Antibody swaps against SUS1

A glutamate in a helix of the transcription and mRNA export factor SUS1, from Agaricomycetidae, is the landmark of this site: the starting antibody Fv gathers its heavy-chain loops around it.

Target sequence: MPSKNDTEALYAQVQRKLVESGEWDRIQLILMNKLNESGWTDDLRHRSKENARDMEPLSFRVLLKGLAPHIQTSIPPAIRKEMMAVIRQYVEKQFE

Starting design: VH: DVQLQESGPSLVKPSQTLSLTCSVTGDSSSIYYLSWIRKFPGNRLEYMGYVHKSGRASYNPSLKSRISITRDTSKNQYYLDLNSVTTEDTATYYCANQSSDYWGQGTLVTVSA VL: DIVLTQSPATLSVTPGNSVSLSCRASQSISFNLHWYQQKSHESPRLLIKYASLRASGIPSRFRGRGRGTRFRLSINSVETEDFGMYFCQQMSTDNRTFGGGTKLEIK

Modelled complex:
């Protein structure tokens, strides 16, 4: 069985390849485009404004903490599935 | 899966309004944006615009004064209206979803006296 | 508006050979470029998304690359069913403009 150290080394190698190749930038672009076109970004912006309106003093850390449950549950499952497929295609291409 | 199909007149006289319908069947909830694209004689494609499921639309600036793209969610239909047509508007008209992996079969509209 | 310039306008090739098609954007569009194939009397068919991702069902002989303003579509070992028109489209702005097309024809 592979050790934790072997798995961590493999993860670091994959992360480095993603960043150095520019694929991480492309993956982020695709995700943002899909979230925007579904209306997710507009919904998040609206909720953020509503939560901030009652906040005194204004704190980004507190605002983010209050939004985190919504962020985790509101991403459309279809978008999550699509992004996993995009990442899988890249990873498979890198390791033949 | 989703299916798209264009319908409307195949012949329109100059100065009239060209009106087309895109009907959606199957998983219609997967449509976030519906685009209209046309192909001119000579194989040139032109993006005409889209309408978002929220009702917000965006149009090709060259058409902005003459075009309207709308939707009726209760009928799963999307509409293209192009005013004041000329013979230069003769083209095959397509609708497509936001990811452009589903297209209608296209409908040829000829503008002729 | 973002202008996409495709070259060459026409490309003649013998089946079995490989070709490369060019699409150049008038300003940076990052990876926001799609490639389509359109055969006579058919609707456009999505080939490549976001410069390099093959769409579902697209054979591996189709490969895209590029970032920013310069993009290429390669077709390795062209098959007889590959002849037709090829278009690029930018998705960086709401006016999702197409290039002028490249006609791939038999030599």
């Amino acid at each position: 069985m592979p050790s934790k150290n072997d798995t961590e080394a493999l993860y670091a190698q994959v992360q480095r390849k993603l960043v150095e190749s520019g694929e991480w930038d492309r993956i982020q672009l695709i995700l943002m485009n899909k979230l925007n076109e579904s209306g997710w970004t507009d919904d998040l912006r609206h909720r953020s404004k509503e939560n901030a309106r009652d906040m005194e003093p204004l704190s980004f850390r507190v605002l983010l903490k209050g939004l985190a449950p919504h962020i985790q549950t509101s991403i459309p499952p279809a978008i999550r599935k699509e992004m996993m497929a995009v990442i899988r295609q890249y990873v498979e291409k890198q390791f033949e | 899966d989703v299916q798209l199909q264009e319908s409307g007149p195949s012949l329109v006289k100059p100065s009239q309004t060209l009106s087309l319908t895109c009907s959606v069947t199957g998983d219609s909830s997967s449509i976030y944006y519906l685009s209209w694209i046309r192909k001119f004689p000579g194989n040139r494609l032109e993006y005409m615009g889209y309408v978002h499921k929220s009702g917000r639309a965006s149009y090709n600036p060259s058409l902005k004064s003459r075009i309207s793209i709308t939707r009726d969610t209760s009928k799963n239909q999307y509409y293209l209206d192009l005013n004041s047509v000329t013979t230069e508007d003769t083209a095959t008209y397509y609708c497509a979803n936001q990811s452009s992996d589903y297209w209608g079969q296209g409908t040829l509209v000829t503008v002729s006296a | 508006d973002i202008v996409l310039t495709q070259s060459p306008a026409t490309l003649s090739v013998t089946p079995g050979n490989s070709v490369s098609l060019s699409c150049r954007a008038s300003q940076s569009i990052s990876f926001n470029l799609h490639w389509y194939q359109q055969k006579s009397h058919e609707s456009p068919r999505l080939l490549i998304k976001y410069a390099s991702l093959r769409a579902s069902g697209i054979p591996s002989r189709f490969r895209g690359r590029g970032r920013g303003t310069r993009f290429r579509l390669s077709i390795n070992s062209v098959e007889t069913e590959d002849f037709g028109m090829y278009f690029c489209q930018q998705m960086s702005t709401d006016n999702r403009t197409f290039g002028g097309g490249t006609k791939l024809e038999i030599k």

Numbering runs sequentially along each chain. Binder residues are marked heavy-chain or light-chain, and all others, including that glutamate, Glu37, are the target's. Every structure and effect here is computed, by modelling and comparing interfaces, and none is measured. Each trial alters the parent, meaning the best design so far.

Trial 1. Problem: Summarise the binding consequence of heavy-chain p.His52Arg with light-chain p.Arg54Tyr. Solution: Predicted binding is about the same, and the parent stays. In CDR-H2, arginine keeps histidine's hydrogen bond to the Glu37 backbone, adds one to the Asn36 backbone and forms a salt bridge with Asp42. The new CDR-L2 tyrosine engages Gln89. Losses elsewhere, including the salt bridge from light-chain Arg67 to Asp25, may offset these gains.

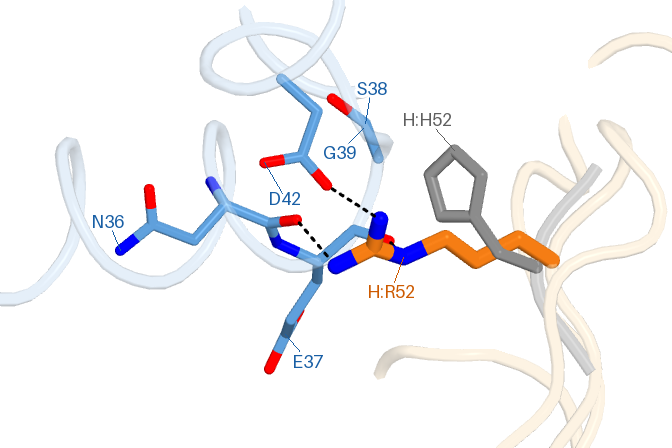
Heavy-chain p.His52Arg near Asn36, Glu37 and Asp42, with the old binder laid onto the new pose (old side chain gray, new one orange, target residues blue). Here and below, any dashes link polar atoms that lie close in one sampled model; the text counts only contacts that most of the models share.

Trial 2. Problem: Is heavy-chain p.Lys53His with light-chain p.Leu53Tyr an improvement over the parent? Solution: No, it is predicted to be a large step backward. The lysine only grazes Ser38, whereas the CDR-L2 leucine rests against Arg26 and Val86. Tyrosine may be too bulky there, but the variant has no reliable pose to confirm it.

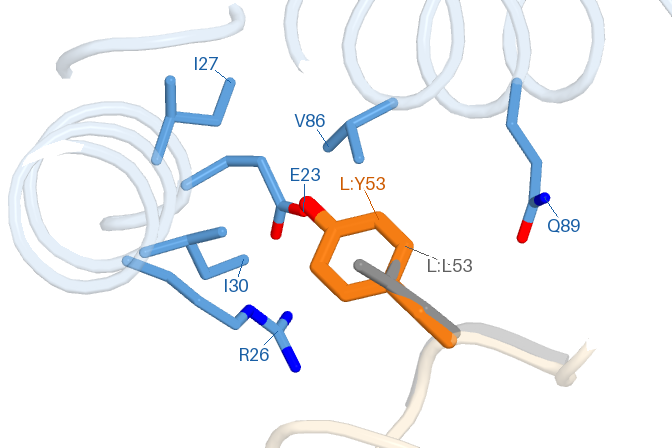
Light-chain p.Leu53Tyr with Arg26, Ile30, Val86 and Gln89.

Trial 3. Problem: Imagine the parent with only heavy-chain p.Tyr32Lys and p.Tyr33Arg. How would its affinity compare? Solution: Expected affinity is far lower. Both CDR-H1 tyrosines lie against Glu37, and the first also meets Ser38. The variant cannot be placed with confidence, suggesting that positive charge is no substitute for ring packing, even beside a glutamate.

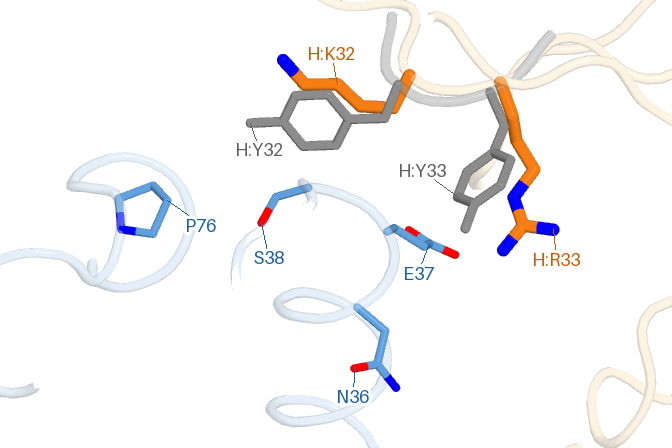
Heavy-chain p.Tyr32Lys and p.Tyr33Arg with Asn36, Glu37 and Ser38.

Trial 4. Problem: Does heavy-chain p.Tyr33Phe with light-chain p.Ser52Gly tend to improve or spoil binding? Solution: It improves predicted binding, and both swaps carry forward. Phenylalanine still packs against Glu37, so the hydroxyl seems dispensable. Glycine gives up serine's hydrogen bond to Arg26, but the light-chain Tyr50 backbone gains one, and light-chain Arg96 forms a salt bridge with Glu37. These indirect gains may explain the result, though neither swap is isolated.

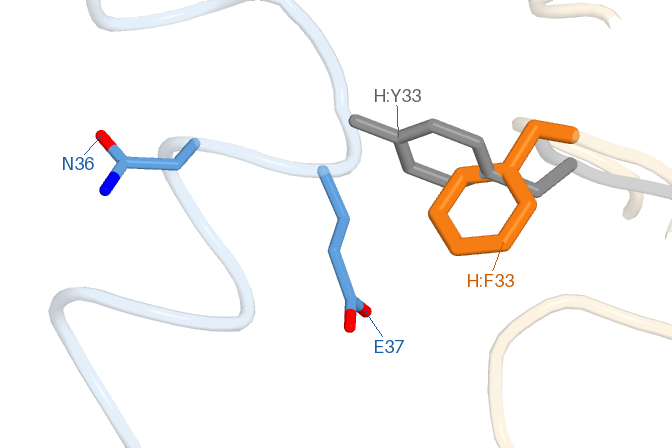
Heavy-chain p.Tyr33Phe with Asn36 and Glu37.

Trial 5. Problem: Is heavy-chain p.Phe33Glu with heavy-chain p.His52Leu harmful or helpful? Solution: Very harmful, by prediction. In the parent, the ring leans on Glu37 and the histidine bonds to its backbone. The variant finds no dependable pose, plausibly because glutamate repels Glu37 and leucine's side chain cannot hydrogen-bond.

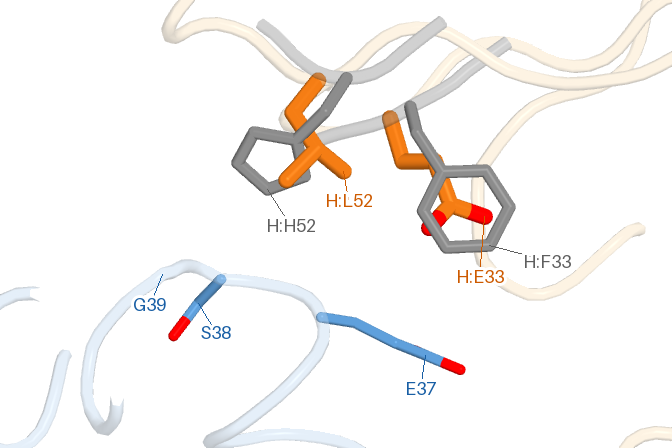
Heavy-chain p.Phe33Glu and p.His52Leu with Glu37, Ser38 and Gly39.

Trial 6. Problem: Summarise the effect on binding of heavy-chain p.His52Arg with light-chain p.Asn32Trp. Solution: Predicted binding is enhanced, and this becomes the parent. In CDR-L1, tryptophan trades a hydrogen bond to Asn33 for broader packing across Leu29, Ile30 and Asn33. Arginine reaches Asp42 and the Asn36 backbone, the pose shifts, and heavy-chain Tyr32 gains Ala78, Ile79 and Glu82. Similar heavy-chain gains bring no net benefit in trial 1, so the ring's fit to a hydrophobic patch may matter, but the credit belongs to the pair.

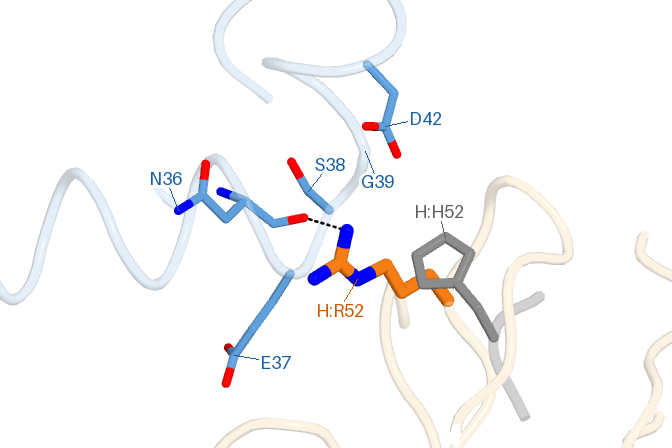
Heavy-chain p.His52Arg with Asn36, Glu37 and Asp42.

Trial 7. Problem: Does heavy-chain p.Tyr32Asn with light-chain p.Lys49Arg improve on the parent? Solution: No, it is a major predicted setback. Tyrosine spans Glu37, Ser38, Ala78 and Ile79 and hydrogen-bonds to Glu82, while asparagine keeps only Ser38. Heavy-chain Gln98 also loses its bond to Glu82. The light-chain framework position makes little contact either way, so the missing ring is the likelier cause.

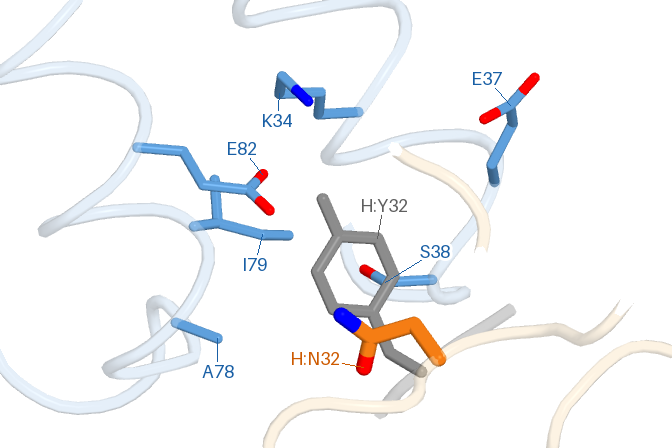
Heavy-chain p.Tyr32Asn with Glu37, Ser38, Ala78, Ile79 and Glu82.

Trial 8. Problem: Suppose the parent receives light-chain p.Trp32Glu and p.Tyr50Phe. How would affinity compare? Solution: Modelled affinity is much lower. Both original rings touch Ile30, and no trustworthy pose emerges after the swaps. A charge beside Leu29 and Ile30 is probably unwelcome, although losing the tyrosine hydroxyl may also matter.

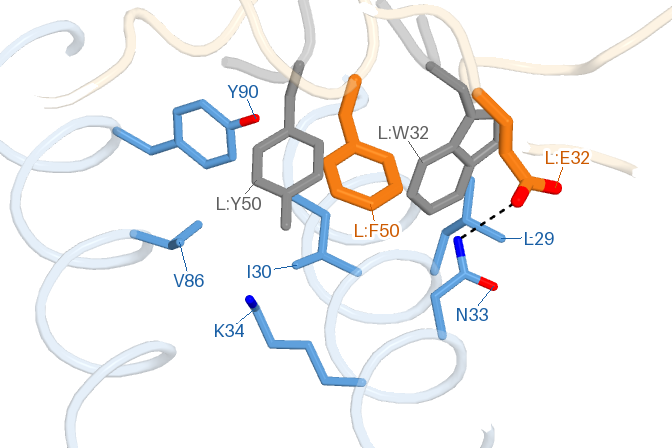
Light-chain p.Trp32Glu and p.Tyr50Phe with Leu29, Ile30, Asn33 and Lys34.

Trial 9. Problem: Would light-chain p.Gly52Met with light-chain p.Arg96His tend to improve or spoil binding? Solution: It tends to spoil predicted binding. Methionine settles against Lys93 and light-chain Tyr50 gains a hydrogen bond to Lys34, but the CDR-L3 histidine loses arginine's salt bridge with Glu37. Either that loss or the loss of glycine's backbone freedom could be responsible.

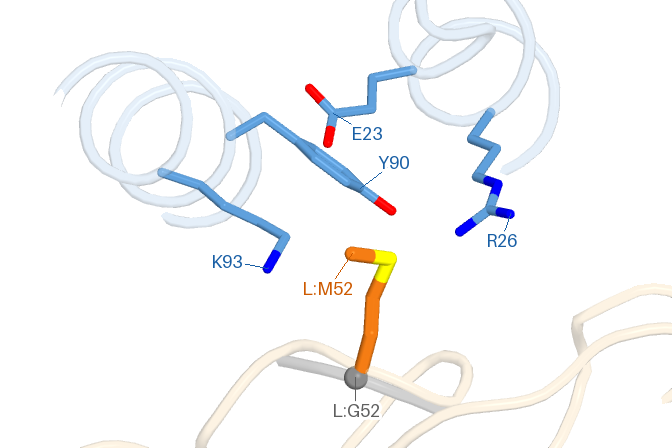
Light-chain p.Gly52Met with Arg26, Tyr90 and Lys93.

Trial 10. Problem: Are light-chain p.Phe31Ser and p.Leu53His together harmful or helpful? Solution: Strongly harmful, as modelled. Phenylalanine covers Arg26, Leu29 and Ile30, while leucine nestles against Val86, Gln89 and Tyr90. The variant's placement is uncertain, but polar replacements presumably suit these largely hydrophobic patches poorly.

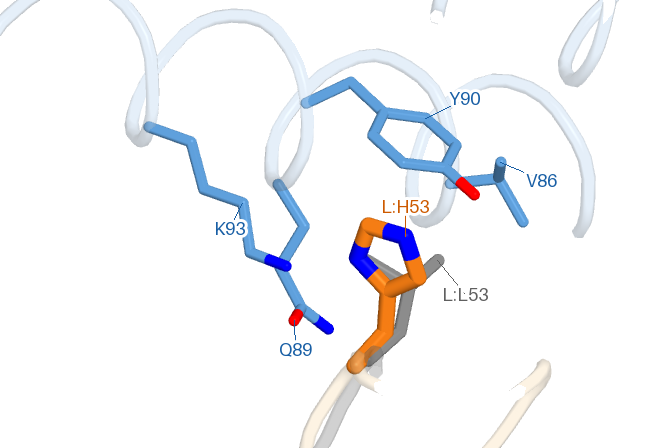
Light-chain p.Leu53His, laid onto the parent's pose, with Val86, Gln89 and Tyr90.

Trial 11. Problem: Summarise what heavy-chain p.Arg52Tyr with light-chain p.Tyr50Ile does to binding. Solution: Predicted binding is greatly reduced. The new tyrosine cannot reproduce arginine's salt bridge with Asp42, and branched isoleucine may fit Ile30 less well than a flat ring does. Without a credible pose, both explanations remain tentative.

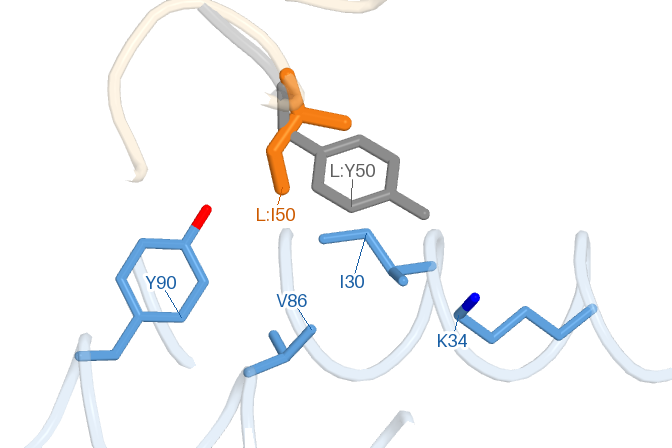
Light-chain p.Tyr50Ile, laid onto the parent's pose, with Ile30, Lys34, Val86 and Tyr90.

Trial 12. Problem: Is heavy-chain p.Lys53Arg with light-chain p.Trp32Tyr an improvement? Solution: No, it is computed to be far worse. The smaller ring bonds to the Leu29 backbone and keeps Asn33, but stops packing against Leu29 and Ile30. Heavy-chain Tyr32 also loses Ala78, Ile79 and its bond to Glu82. Heavy-chain position 53 scarcely meets the target either way, so the lost packing probably outweighs the new hydrogen bonds.

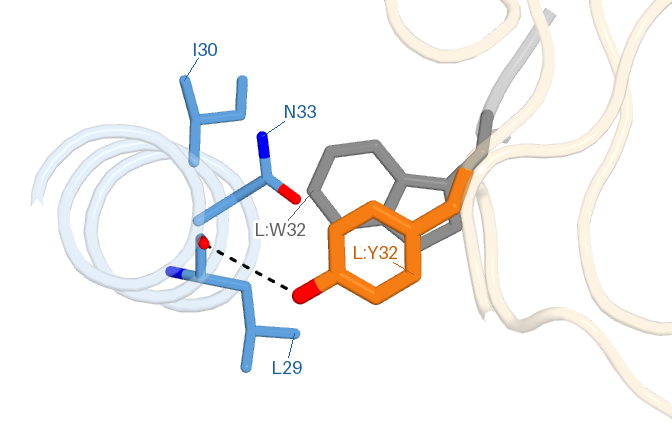
Light-chain p.Trp32Tyr with Leu29, Ile30 and Asn33.

Trial 13. Problem: Picture the parent with heavy-chain p.Arg52Asn and light-chain p.Arg96Asn. How would affinity compare? Solution: Expected affinity is roughly unchanged, and the parent stays. The heavy-chain asparagine bonds to the Glu37 backbone and touches Glu37 and Ser38, while the light-chain one makes no lasting contact. Both arginines' salt bridges, to Asp42 and Glu37, disappear. Neither therefore seems essential, which cautions against blaming trial 9 on a lost bridge alone.

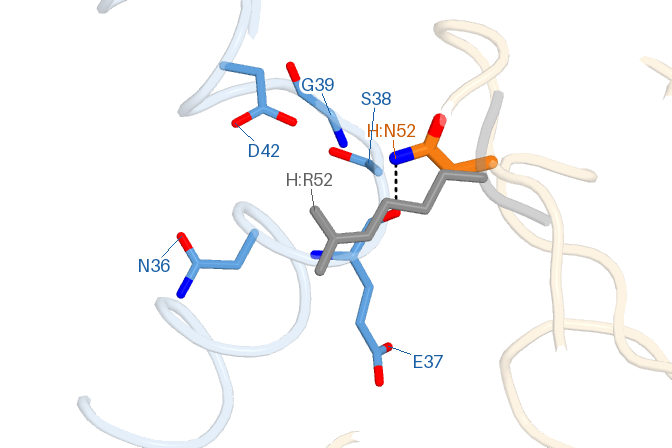
Heavy-chain p.Arg52Asn with Asn36, Glu37, Ser38 and Asp42.

Trial 14. Problem: Do heavy-chain p.Tyr32Arg and p.Arg52Tyr tend to improve or spoil binding? Solution: They are predicted to spoil it. The new arginine forms salt bridges with Glu37 and Glu82, but sits near positively charged Lys34, and heavy-chain Gln98 loses its bond to Glu82. The new tyrosine touches Glu37 without the former links to Asn36 and Asp42. Repulsion and lost polar contacts may both contribute.

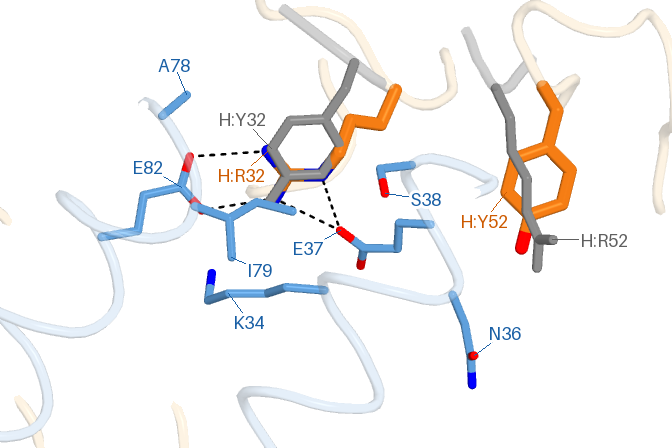
Heavy-chain p.Tyr32Arg and p.Arg52Tyr with Lys34, Asn36, Glu37 and Glu82.

Trial 15. Problem: Is heavy-chain p.Gln98Arg with light-chain p.Tyr50Leu harmful or helpful? Solution: Severely harmful, the prediction suggests. The CDR-H3 glutamine hydrogen-bonds to Glu82, and the tyrosine rests on Ile30. Arginine might crowd its position and leucine might not replace the ring, but the variant's pose is too uncertain to tell.

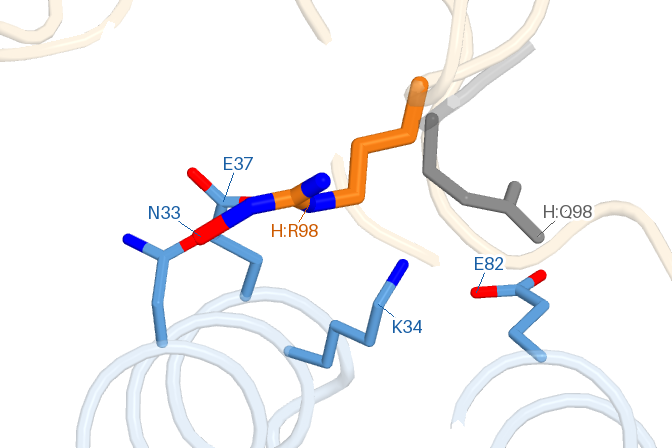
Heavy-chain p.Gln98Arg with Asn33, Lys34, Glu37 and Glu82.

Trial 16. Problem: Summarise the binding consequence of heavy-chain p.Tyr32Arg and p.Ser99Gly. Solution: Predicted binding falls sharply. The serine only brushes Lys34 and Glu82, whereas the tyrosine packs broadly between Glu37 and Glu82. No convincing pose results, perhaps because the ring is gone and glycine loosens CDR-H3.

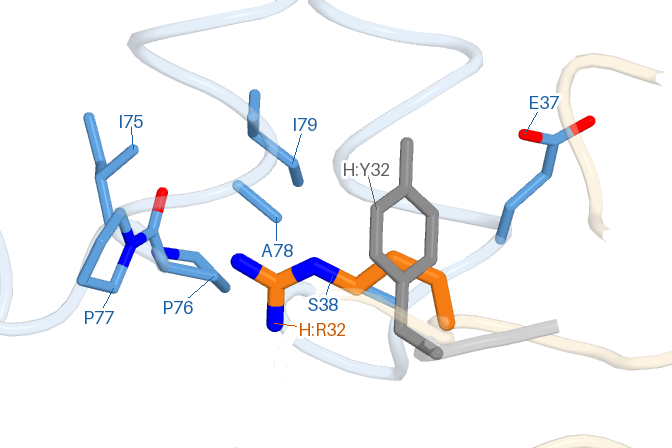
Heavy-chain p.Tyr32Arg, laid onto the parent's pose, with Glu37, Ser38, Ala78 and Ile79.

The best design overall comes from trial 6 and carries heavy-chain p.Tyr33Phe and p.His52Arg with light-chain p.Asn32Trp and p.Ser52Gly. It is predicted to bind far better than the start, with moderate confidence in its interface.

Final design: VH: DVQLQESGPSLVKPSQTLSLTCSVTGDSSSIYFLSWIRKFPGNRLEYMGYVRKSGRASYNPSLKSRISITRDTSKNQYYLDLNSVTTEDTATYYCANQSSDYWGQGTLVTVSA VL: DIVLTQSPATLSVTPGNSVSLSCRASQSISFWLHWYQQKSHESPRLLIKYAGLRASGIPSRFRGRGRGTRFRLSINSVETEDFGMYFCQQMSTDNRTFGGGTKLEIK

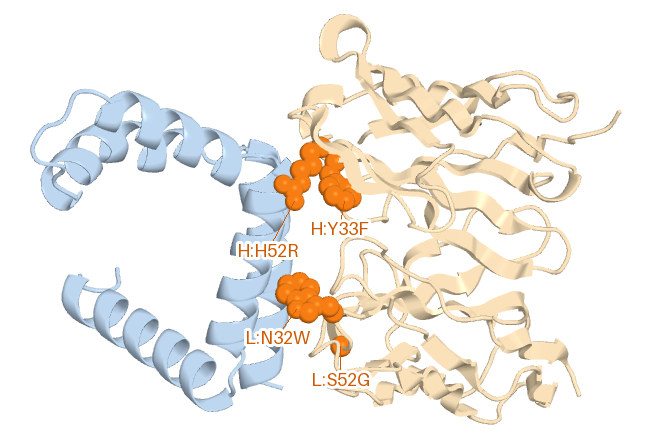
The whole final complex, with the target pale blue, the binder pale orange and side chains that differ from the start as orange spheres.

What does this target want? Because swaps come in pairs, each preference is an inference. The predictions favor broad packing: heavy-chain Tyr32 spanning Glu37 to Glu82, heavy-chain Phe33 against Glu37, and light-chain Phe31, Trp32 and Tyr50 around the patch formed by Leu29 and Ile30. They also favor light-chain Leu53 against Val86 and Tyr90, with a small light-chain Gly52 beside it.

Among polar contacts, the predictions favor keeping heavy-chain Gln98 near Glu82 and giving heavy-chain position 52 a side chain, such as arginine or asparagine, that bonds to the backbone at Asn36 or Glu37. They disfavor leucine or tyrosine at that position, tyrosine or histidine at light-chain position 53, and smaller or charged replacements for the final design's interface rings, even where a new salt bridge is on offer.